The surface this binder covers is a mostly helical patch. It offers acidic side chains at one end, an exposed phenylalanine and several polar groups in the middle, and a basic stretch reaching into a short strand and loop at the other end. It belongs to the HTH lysR-type domain-containing protein of Veillonella seminalis; LysR-type proteins are bacterial transcription regulators that grip DNA through this domain. The binder is an antibody Fv, with a heavy and a light chain. Structures and binding effects alike, however plausible, are computed predictions, not measurements.

Target sequence: MLNQLRYFLAVVKYHNFTEAAEVCHISQSAISQQIKALEQDLGVQLLSRQGRSFEMTAAGEMFYQRGL

Starting binder, the first baseline: VH: QVQLLESGGKLVKPGGSLRLSCAASGFTFSEYRMIWIRQAPGKGLEWISYISRNGGRIIYADSLMGRFTISRDNAKNSLYLQMNSLRTEDTAVYYCARRDPGPYGKPISDEDYDHWGQGTLVTVSS VL: DIVMTQSPLSLPVTPGEPASISCRSSQSLDDDYIPILLEWYLQKPGQSPQLLIYLNTDRFSGVPDRFSGSGSGTDFTLKISRVEAEDAGVYYCMQSLDSPYTFGGGTKVEIK

Here is the predicted structure of the unmutated complex.
Amino acid sequence: MLNQLRYFLAVVKYHNFTEAAEVCHISQSAISQQIKALEQDLGVQLLSRQGRSFEMTAAGEMFYQRGL
Amino acid sequence: QVQLLESGGKLVKPGGSLRLSCAASGFTFSEYRMIWIRQAPGKGLEWISYISRNGGRIIYADSLMGRFTISRDNAKNSLYLQMNSLRTEDTAVYYCARRDPGPYGKPISDEDYDHWGQGTLVTVSS
Amino acid sequence: DIVMTQSPLSLPVTPGEPASISCRSSQSLDDDYIPILLEWYLQKPGQSPQLLIYLNTDRFSGVPDRFSGSGSGTDFTLKISRVEAEDAGVYYCMQSLDSPYTFGGGTKVEIK
């Protein structure tokens, strides 16, 4: 999914759902849902929640590098 | 000390125009998203507009019907609201406020929140 | 738009007693990655609103520990464990998950 990849790359680049959503012209909840849908399609988790923040999983780091 | 100071509110007739200013000091203005909120006399709070740090993303409440324009000048530490085609229902105290800077996924903290100006009164009356 | 509904509209309280204010959102504010973007404000008579609670549960700097926020999904609560005279005013909740950001209608706390 080209849009879902773009959304994931933006969230990683800005490390911030608010800013990524602004850049991508969608809502915060929509960008979060699209990344979740991408993870379901891939069968792996790309992000993990860390308290009130998040970080990439190992799979997420690999996927980010390939998407660049 | 963080300060936000609105100015430009006054009495105008329906159909008129008015430009509000919000002067910022005590923080790095360009790192913060900014909003305008209004409160009609005796009523609750209404968010009306949002502008991103660099001005590249702007959002308005639908109730404005395209009559207002938000802008910022990061070199002058200033936020603006241009109000056109004013109506009596636009009578309100207008506040500017900074929003969290949107740090790169780090936990949001006190430093990212909190400061509203004191407000400036706009009265739209015949 | 996410509609925020507060109750009660008015809350008379005897000093020293607890107060509880409810805020309900028209859709869930829960998310797998985004923390609950819910804030509580107090507007004292003649003043601009001041932040009390952000991220649903975190007290803003200088806010007394008698204020606490809680809740999830669509139901949120601000509690004041022992109301003081300076706590009088109108309390608002606000969500900032999605634009437009929306406020509750307000709860006026009056000291009897």

Residues are numbered sequentially along each chain, not by an antibody scheme. In the baseline model, heavy Arg33, Tyr50, Arg53 and Arg57 face target Glu19 and Glu22. Light Tyr33 and Ile34 cover target Phe17, light Asp32 pairs with target Lys36, light Asp58 pairs with target Arg52, and light Ser96, Leu97 and Asp98 line target Gln28 and Ser29.

## 1. Heavy 57 and 103, light 58

What happens when heavy Arg57→Gly/Pro103→Met and light Asp58→Pro are made together?

Result: The mutant is expected to be a weaker binder, so the baseline stays. Heavy Arg57, in CDR-H2, packs against target Glu22, while Gly57 only grazes it. In CDR-H3, Met103 adds no more than loose touches around target Phe17 and Arg52. In CDR-L2, Pro58 still rests on target Arg52 but loses the salt bridge made by Asp58, probably because proline carries no charge. The three effects cannot be separated.

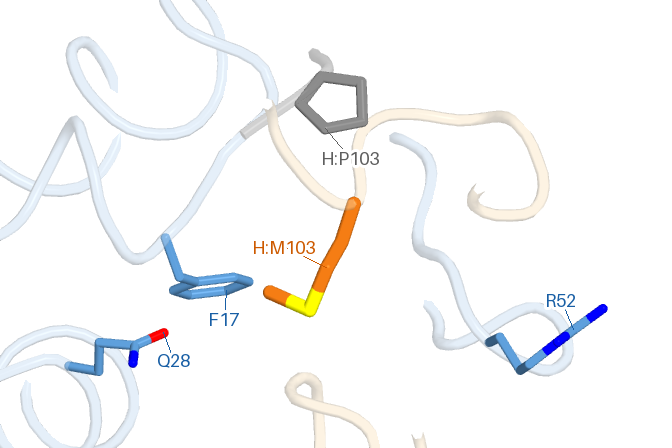
Heavy Pro103→Met near target Phe17, Gln28 and Arg52, with the old side chain gray, the new one orange and target residues blue. Each close-up shows one of several predicted models, with close polar atoms joined by dashes; a bond that most other predictions lack is treated as absent in the text.

## 2. Heavy 33 and 57

How does the baseline respond to heavy Arg33→Val/Arg57→Leu?

Result: These substitutions are predicted to be harmful, and neither is kept. Heavy Arg33, in CDR-H1, packs on target Thr18 and forms a salt bridge with target Glu22; Val33 has no steady contact. Leu57 does pack on target Glu19 and Glu22, but neighboring heavy Tyr50 loses its hydrogen bond to Glu22. A likely reason is that two positive charges have left an acidic patch.

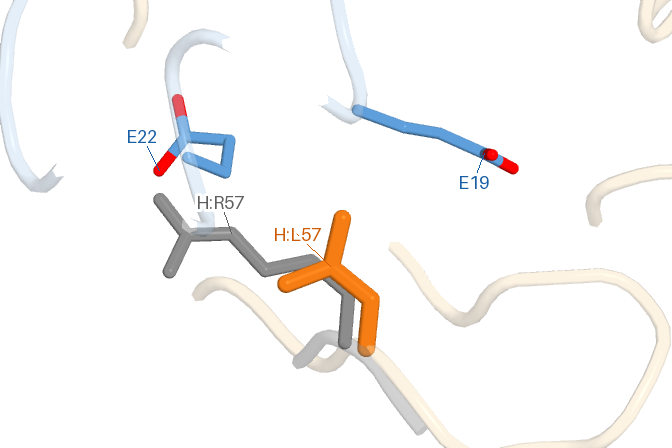
Heavy Arg57→Leu beside target Glu19 and Glu22.

## 3. Light 31, 57 and 58

What if light Asp31→Ser/Thr57→Asp/Asp58→Trp go in as a set?

Result: A weaker binder is expected, and the baseline is unchanged. Ser31 keeps the hydrogen bond to target Ser32 but loses the backbone one to target Arg49. Thr57 hydrogen-bonds target Arg52, whereas Asp57 has no steady contact. Trp58 packs on Arg52 in place of a salt bridge. Light Tyr33 gains packing on the helix, yet light Asp32 loses its salt bridge with target Lys36. The lost charge pairing probably outweighs the added packing.

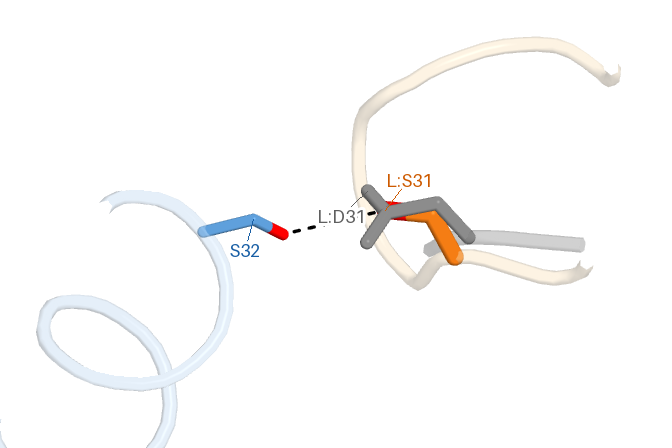
Light Asp31→Ser near target Ser32.

## 4. Heavy 105, light 34

Does the interface tolerate heavy Gly105→Leu with light Ile34→Thr?

Result: This mutant, too, is expected to be a weaker binder and is set aside. Heavy Gly105, in CDR-H3, shares a backbone-to-backbone hydrogen bond with target His15; Leu105 packs on that histidine instead. Light Ile34, in CDR-L1, packs on target Phe17 and Gln28, but Thr34 reaches only Phe17, while gaining a backbone hydrogen bond to target Arg49. Light Ser96 and Leu97 both lose backbone hydrogen bonds to Gln28. Threonine's smaller greasy surface may contribute, though the pair is not separated.

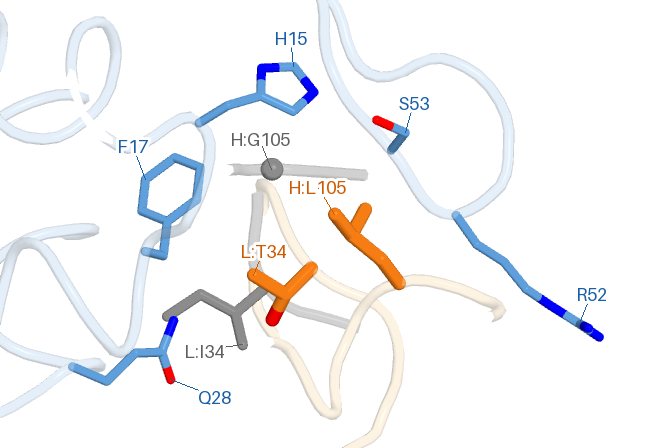
Heavy Gly105→Leu and light Ile34→Thr near target His15, Phe17, Gln28, Arg52 and Ser53.

## 5. Heavy 33 and 104, light 98

What is the effect of heavy Arg33→His/Tyr104→Glu together with light Asp98→Gln?

Result: The combination is predicted to be very harmful; the baseline stands. Glu104 gains side-chain hydrogen bonds to the backbone of target Phe17 and Thr18. Against that, His33 merely grazes the residues that Arg33 held, and Gln98 loses every hydrogen bond that Asp98, in CDR-L3, makes to target Gln28 and Ser29. Histidine is shorter and less reliably charged than arginine, which plausibly costs the pairing with Glu22.

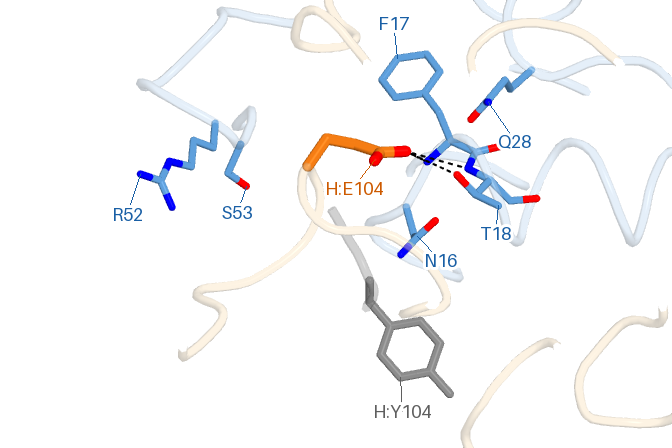
Heavy Tyr104→Glu near target Asn16, Phe17, Thr18, Gln28, Arg52 and Ser53.

## 6. Light 33 and 96

Can light Tyr33→Trp/Ser96→Thr replace the baseline residues?

Result: A much weaker binder is expected, so both are rejected. Light Tyr33 packs on target Phe17 and Leu47 and hydrogen-bonds target Glu39. Trp33 touches more residues, including Ser48, Arg49 and Phe54, but loses that hydrogen bond, and light Ile34 no longer packs on Phe17. Thr96 retains its backbone hydrogen bond to Gln28. The larger ring system may disturb its neighbors.

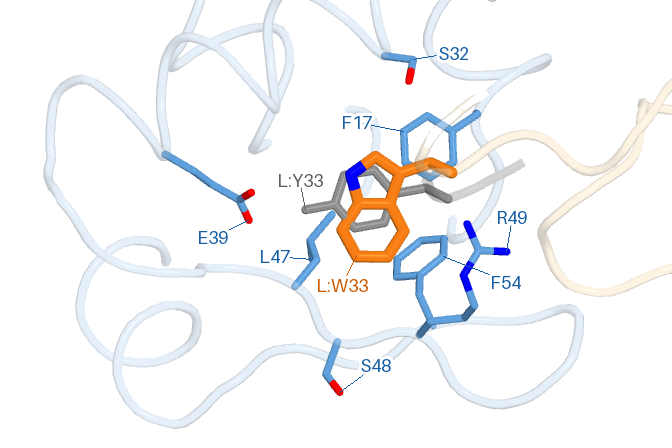
Light Tyr33→Trp near target Phe17, Ser32, Glu39, Leu47, Ser48, Arg49 and Phe54.

## 7. Light 97 and 98

What follows from light Leu97→Asn/Asp98→Leu, which exchanges a greasy and an acidic residue for a polar and a greasy one?

Result: The mutant is expected to be a far weaker binder, and the baseline carries on. Leu97 packs on target Ser29 and its backbone hydrogen-bonds Gln28, while Asp98 hydrogen-bonds both residues. The model does not place the new side chains reliably, so their contacts cannot be read. Leucine's inability to hydrogen-bond through its side chain is one plausible cost.

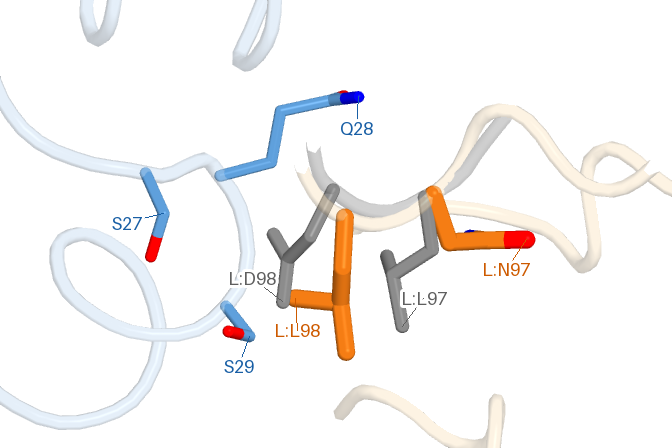
Light Leu97→Asn and Asp98→Leu near target Ser27, Gln28 and Ser29.

## 8. Heavy 33, light 33 and 55

How does heavy Arg33→Lys fare alongside light Tyr33→Phe/Leu55→Met?

Result: This set is predicted to be harmless, with binding about the same, but it is not carried forward. Lys33 keeps the salt bridge with target Glu22, presumably because it keeps the positive charge. Phe33 loses the hydrogen bond to Glu39 yet packs more widely, on Phe17, Ser32, Ile35, Lys36 and Leu47. Met55 still packs on target Arg52. Light Asp32 does lose its salt bridge with Lys36.

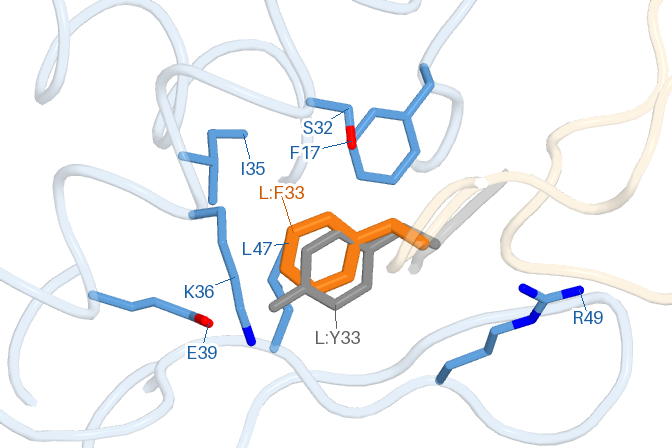
Light Tyr33→Phe near target Phe17, Ser32, Ile35, Lys36, Glu39, Leu47 and Arg49.

## 9. Heavy 33, light 98

What do heavy Arg33→His and light Asp98→Thr do as a pair?

Result: They are predicted to be strongly harmful, and the baseline remains. Arg33 pairs with target Glu22, and Asp98 hydrogen-bonds Gln28 and Ser29. Neither replacement has a trustworthy modelled position, so no new contacts can be claimed. Weaker charge at heavy 33 is a plausible part of the loss.

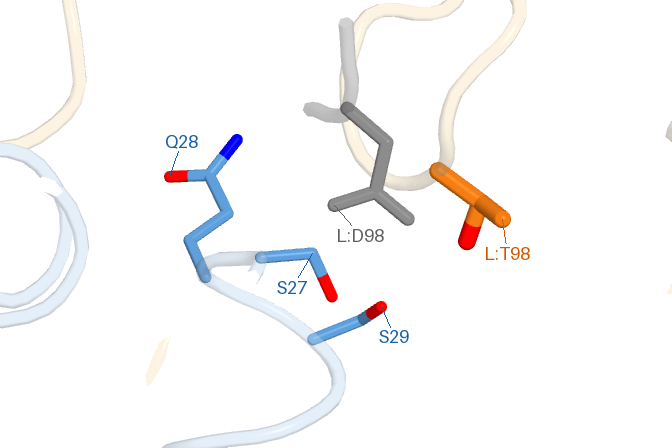
Light Asp98→Thr near target Ser27, Gln28 and Ser29.

## 10. Light 55 and 97

Does light Leu55→Glu/Leu97→Pro improve the light-chain contacts?

Result: No; a much weaker binder is expected, and the baseline holds. Glu55 forms a new salt bridge with target Arg52, where Leu55 only packs. Pro97, however, barely meets target Ser29 and loses the backbone hydrogen bond to Gln28. Light Ser96 loses its own backbone bond to Gln28, and Asp98 loses one to Ser29. Proline's restricted backbone likely disrupts this loop.

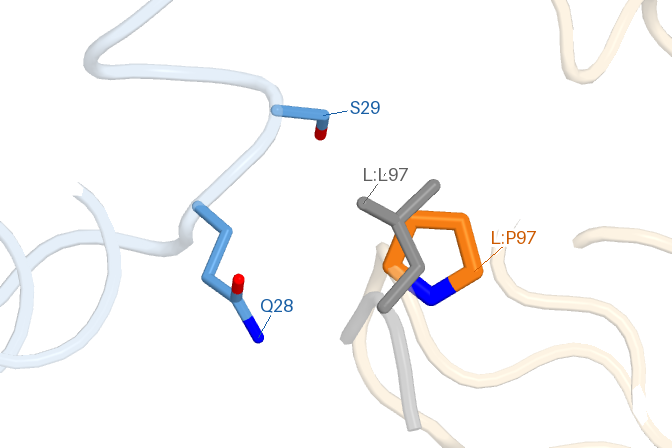
Light Leu97→Pro near target Gln28 and Ser29.

## 11. Heavy 53, light 37 and 98

What comes of heavy Arg53→Asn with light Leu37→His/Asp98→Asn?

Result: The mutant is expected to be a weaker binder and is dropped. Heavy Arg53, in CDR-H2, forms a salt bridge with target Glu19; neutral Asn53 cannot, which probably hurts. His37 only brushes target Thr18 and Gln28. Asn98 packs on Ser29 and hydrogen-bonds its backbone, but no longer bonds Gln28. Heavy Arg57 swaps packing on Glu22 for a hydrogen bond to the backbone of target His25.

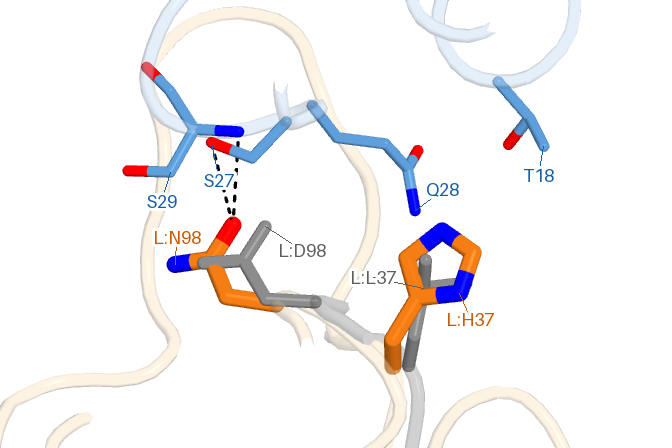
Light Leu37→His and Asp98→Asn near target Thr18, Ser27, Gln28 and Ser29.

## 12. Light 34 and 96

Is light Ile34→Val/Ser96→Asp acceptable?

Result: The pair is predicted to be harmful, leaving the baseline as it was. Val34 still packs on target Phe17 but not on Gln28, consistent with its smaller side chain. Asp96 keeps the backbone hydrogen bond to Gln28, so the contacts show no clear cost there.

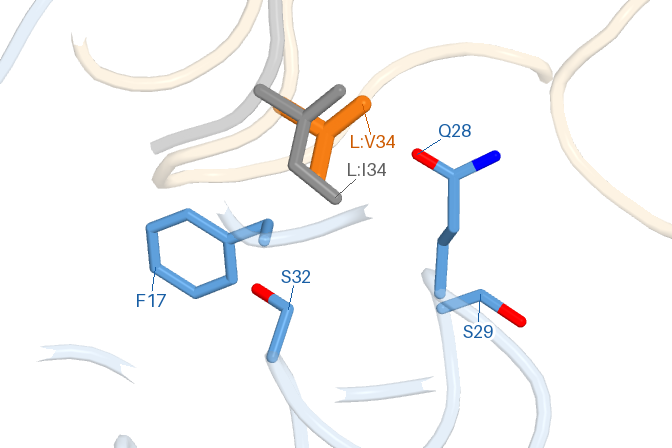
Light Ile34→Val near target Phe17, Gln28, Ser29 and Ser32.

## 13. Light 58, 97 and 98

What if light Asp58→Tyr/Leu97→Gln/Asp98→Asn are combined?

Result: A far weaker binder is expected, and none is kept. Tyr58 packs on target Arg52 without the salt bridge. Gln97 keeps its backbone hydrogen bond to Gln28 but loses packing on Ser29, and Asn98 keeps only a bond to Ser29. New heavy-chain backbone hydrogen bonds, from Tyr104 to target Asn16 and from Ile108 to Arg52, do not rescue the prediction. Losing two negative charges may matter.

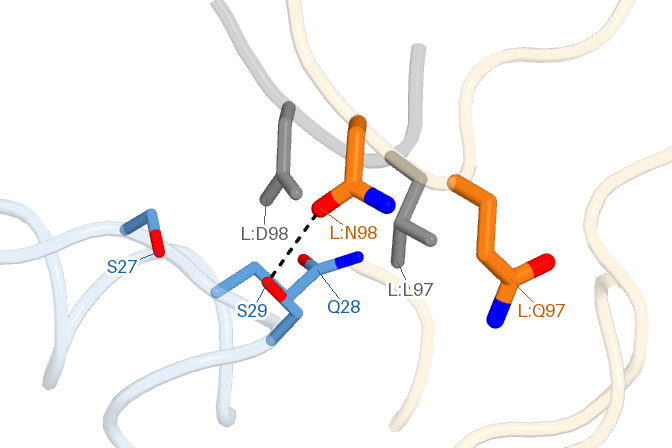
Light Leu97→Gln and Asp98→Asn near target Ser27, Gln28 and Ser29.

## 14. Heavy 104 and 110, light 37

How do heavy Tyr104→Asp/Asp110→Pro and light Leu37→Lys behave together?

Result: The mutant is expected to be a stronger binder, and all three substitutions enter the new baseline. Lys37, in CDR-L1, hydrogen-bonds target Thr18 and Gln28, where Leu37 scarcely reaches Gln28; a polar tip plausibly suits these polar neighbors. Asp104 and Pro110 have no steady target contact. Heavy Arg33 adds a salt bridge with Glu19, while heavy Tyr50 loses packing on Glu22. The gain cannot be assigned to one substitution.

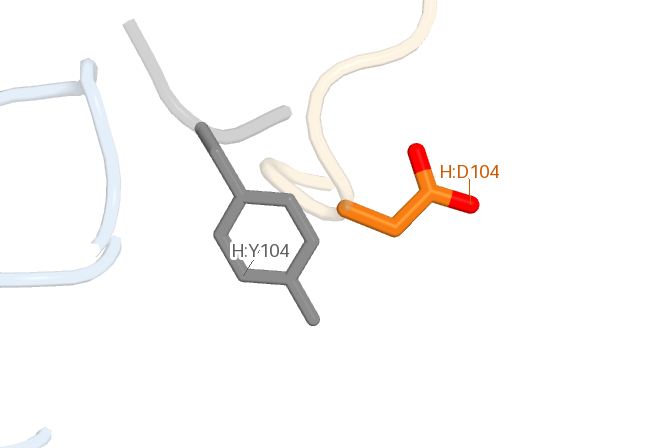
Heavy Tyr104→Asp, with no target residue close enough to be drawn.

## 15. Heavy 57 and 109, light 37

Starting from that new baseline, what do heavy Arg57→Thr/Ser109→Asn and light Lys37→Gln change?

Result: Little; they are predicted to be harmless and are not adopted. Arg57 packs on target Glu22 and His25, which Thr57 only skims. Gln37 loses the hydrogen bonds of Lys37, and heavy Arg33 loses its salt bridge with Glu19. Asn109, like Ser109, has no steady contact. The lost contacts do not explain why binding is predicted to hold.

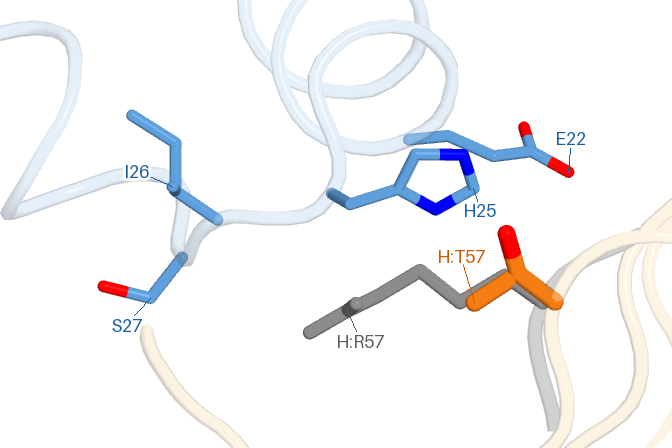
Heavy Arg57→Thr near target Glu22, His25, Ile26 and Ser27.

## 16. Light 33 and 36

What does light Tyr33→Trp/Ile36→Tyr do to the current baseline?

Result: It is expected to yield a much weaker binder, so the baseline is retained. Trp33 again spreads over Phe17, Leu47, Arg49 and Phe54 but gives up hydrogen bonds to Glu39 and the backbone of Leu47. Neither Ile36 nor Tyr36 steadily touches the target. Light Lys37 loses its bond to Thr18, and heavy Arg33 its salt bridge with Glu19. Tryptophan's bulk is again a plausible cause.

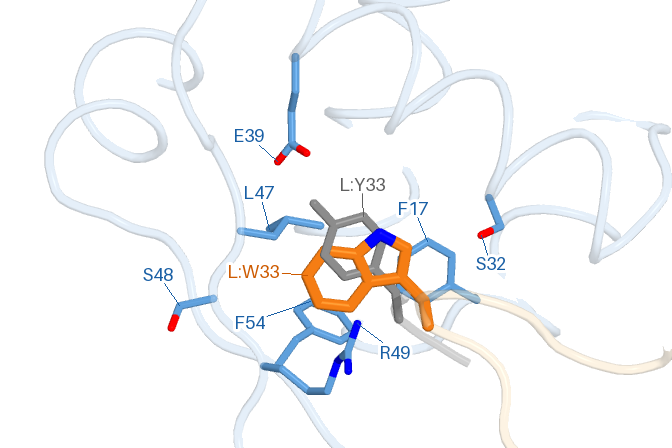
Light Tyr33→Trp near target Phe17, Ser32, Glu39, Leu47, Ser48, Arg49 and Phe54.

## 17. Heavy 57, light 99

And how does heavy Arg57→Tyr with light Ser99→Ala compare?

Result: The pair is predicted to be helpful, and both substitutions join the baseline. Tyr57 packs on the same target residues as Arg57, Glu22 and His25, and heavy Tyr50 regains its packing on Glu22. An aromatic ring may suit the histidine. Position 99 has no steady contact before or after, so its share is unknown.

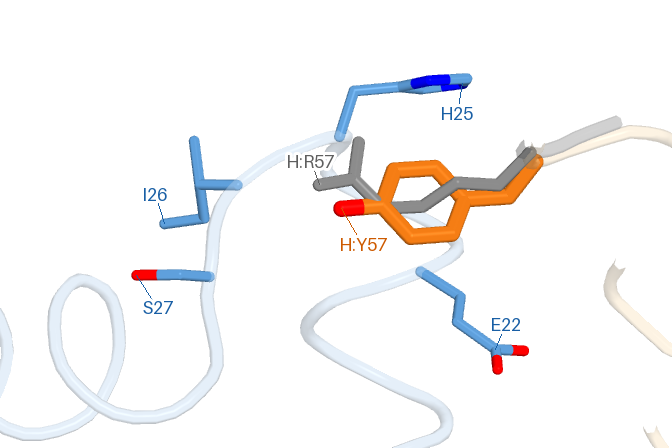
Heavy Arg57→Tyr near target Glu22, His25, Ile26 and Ser27.

## What this target wants

The best design overall is this last baseline: heavy Arg57→Tyr/Tyr104→Asp/Asp110→Pro with light Leu37→Lys/Ser99→Ala. It is predicted to bind better than the start, through an interface modelled with moderate confidence.

Final binder: VH: QVQLLESGGKLVKPGGSLRLSCAASGFTFSEYRMIWIRQAPGKGLEWISYISRNGGYIIYADSLMGRFTISRDNAKNSLYLQMNSLRTEDTAVYYCARRDPGPDGKPISPEDYDHWGQGTLVTVSS VL: DIVMTQSPLSLPVTPGEPASISCRSSQSLDDDYIPIKLEWYLQKPGQSPQLLIYLNTDRFSGVPDRFSGSGSGTDFTLKISRVEAEDAGVYYCMQSLDAPYTFGGGTKVEIK

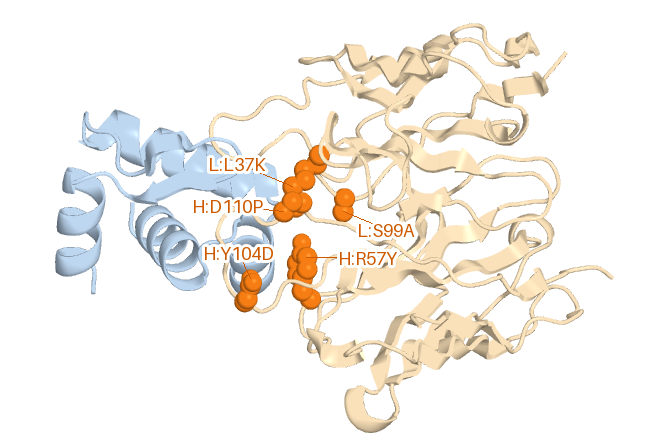
The whole final complex, target pale blue and binder pale orange, with side chains that differ from the start as orange spheres.

The predictions favor positive charge at heavy 33, facing target Glu19 and Glu22: lysine is tolerated, while valine and histidine appear only in weaker mutants. Heavy Arg53 probably belongs to the same charge pairing, though it is tested only in company. Heavy 57 is more forgiving. Tyrosine appears in a better mutant and threonine in a neutral one, but glycine and leucine in weaker ones.

On the light chain, position 33 favors a single aromatic ring over target Phe17; phenylalanine is tolerated, but tryptophan is best avoided. Isoleucine looks preferable at 34, since threonine and valine both accompany losses. Asp58 should keep its negative charge for target Arg52, and Leu97 and Asp98 are best left alone beside Gln28 and Ser29. Every replacement at these three positions sits in a weaker mutant, always with other substitutions, so the individual costs remain uncertain. Lysine at 37 is promising rather than proven, because glutamine there costs little.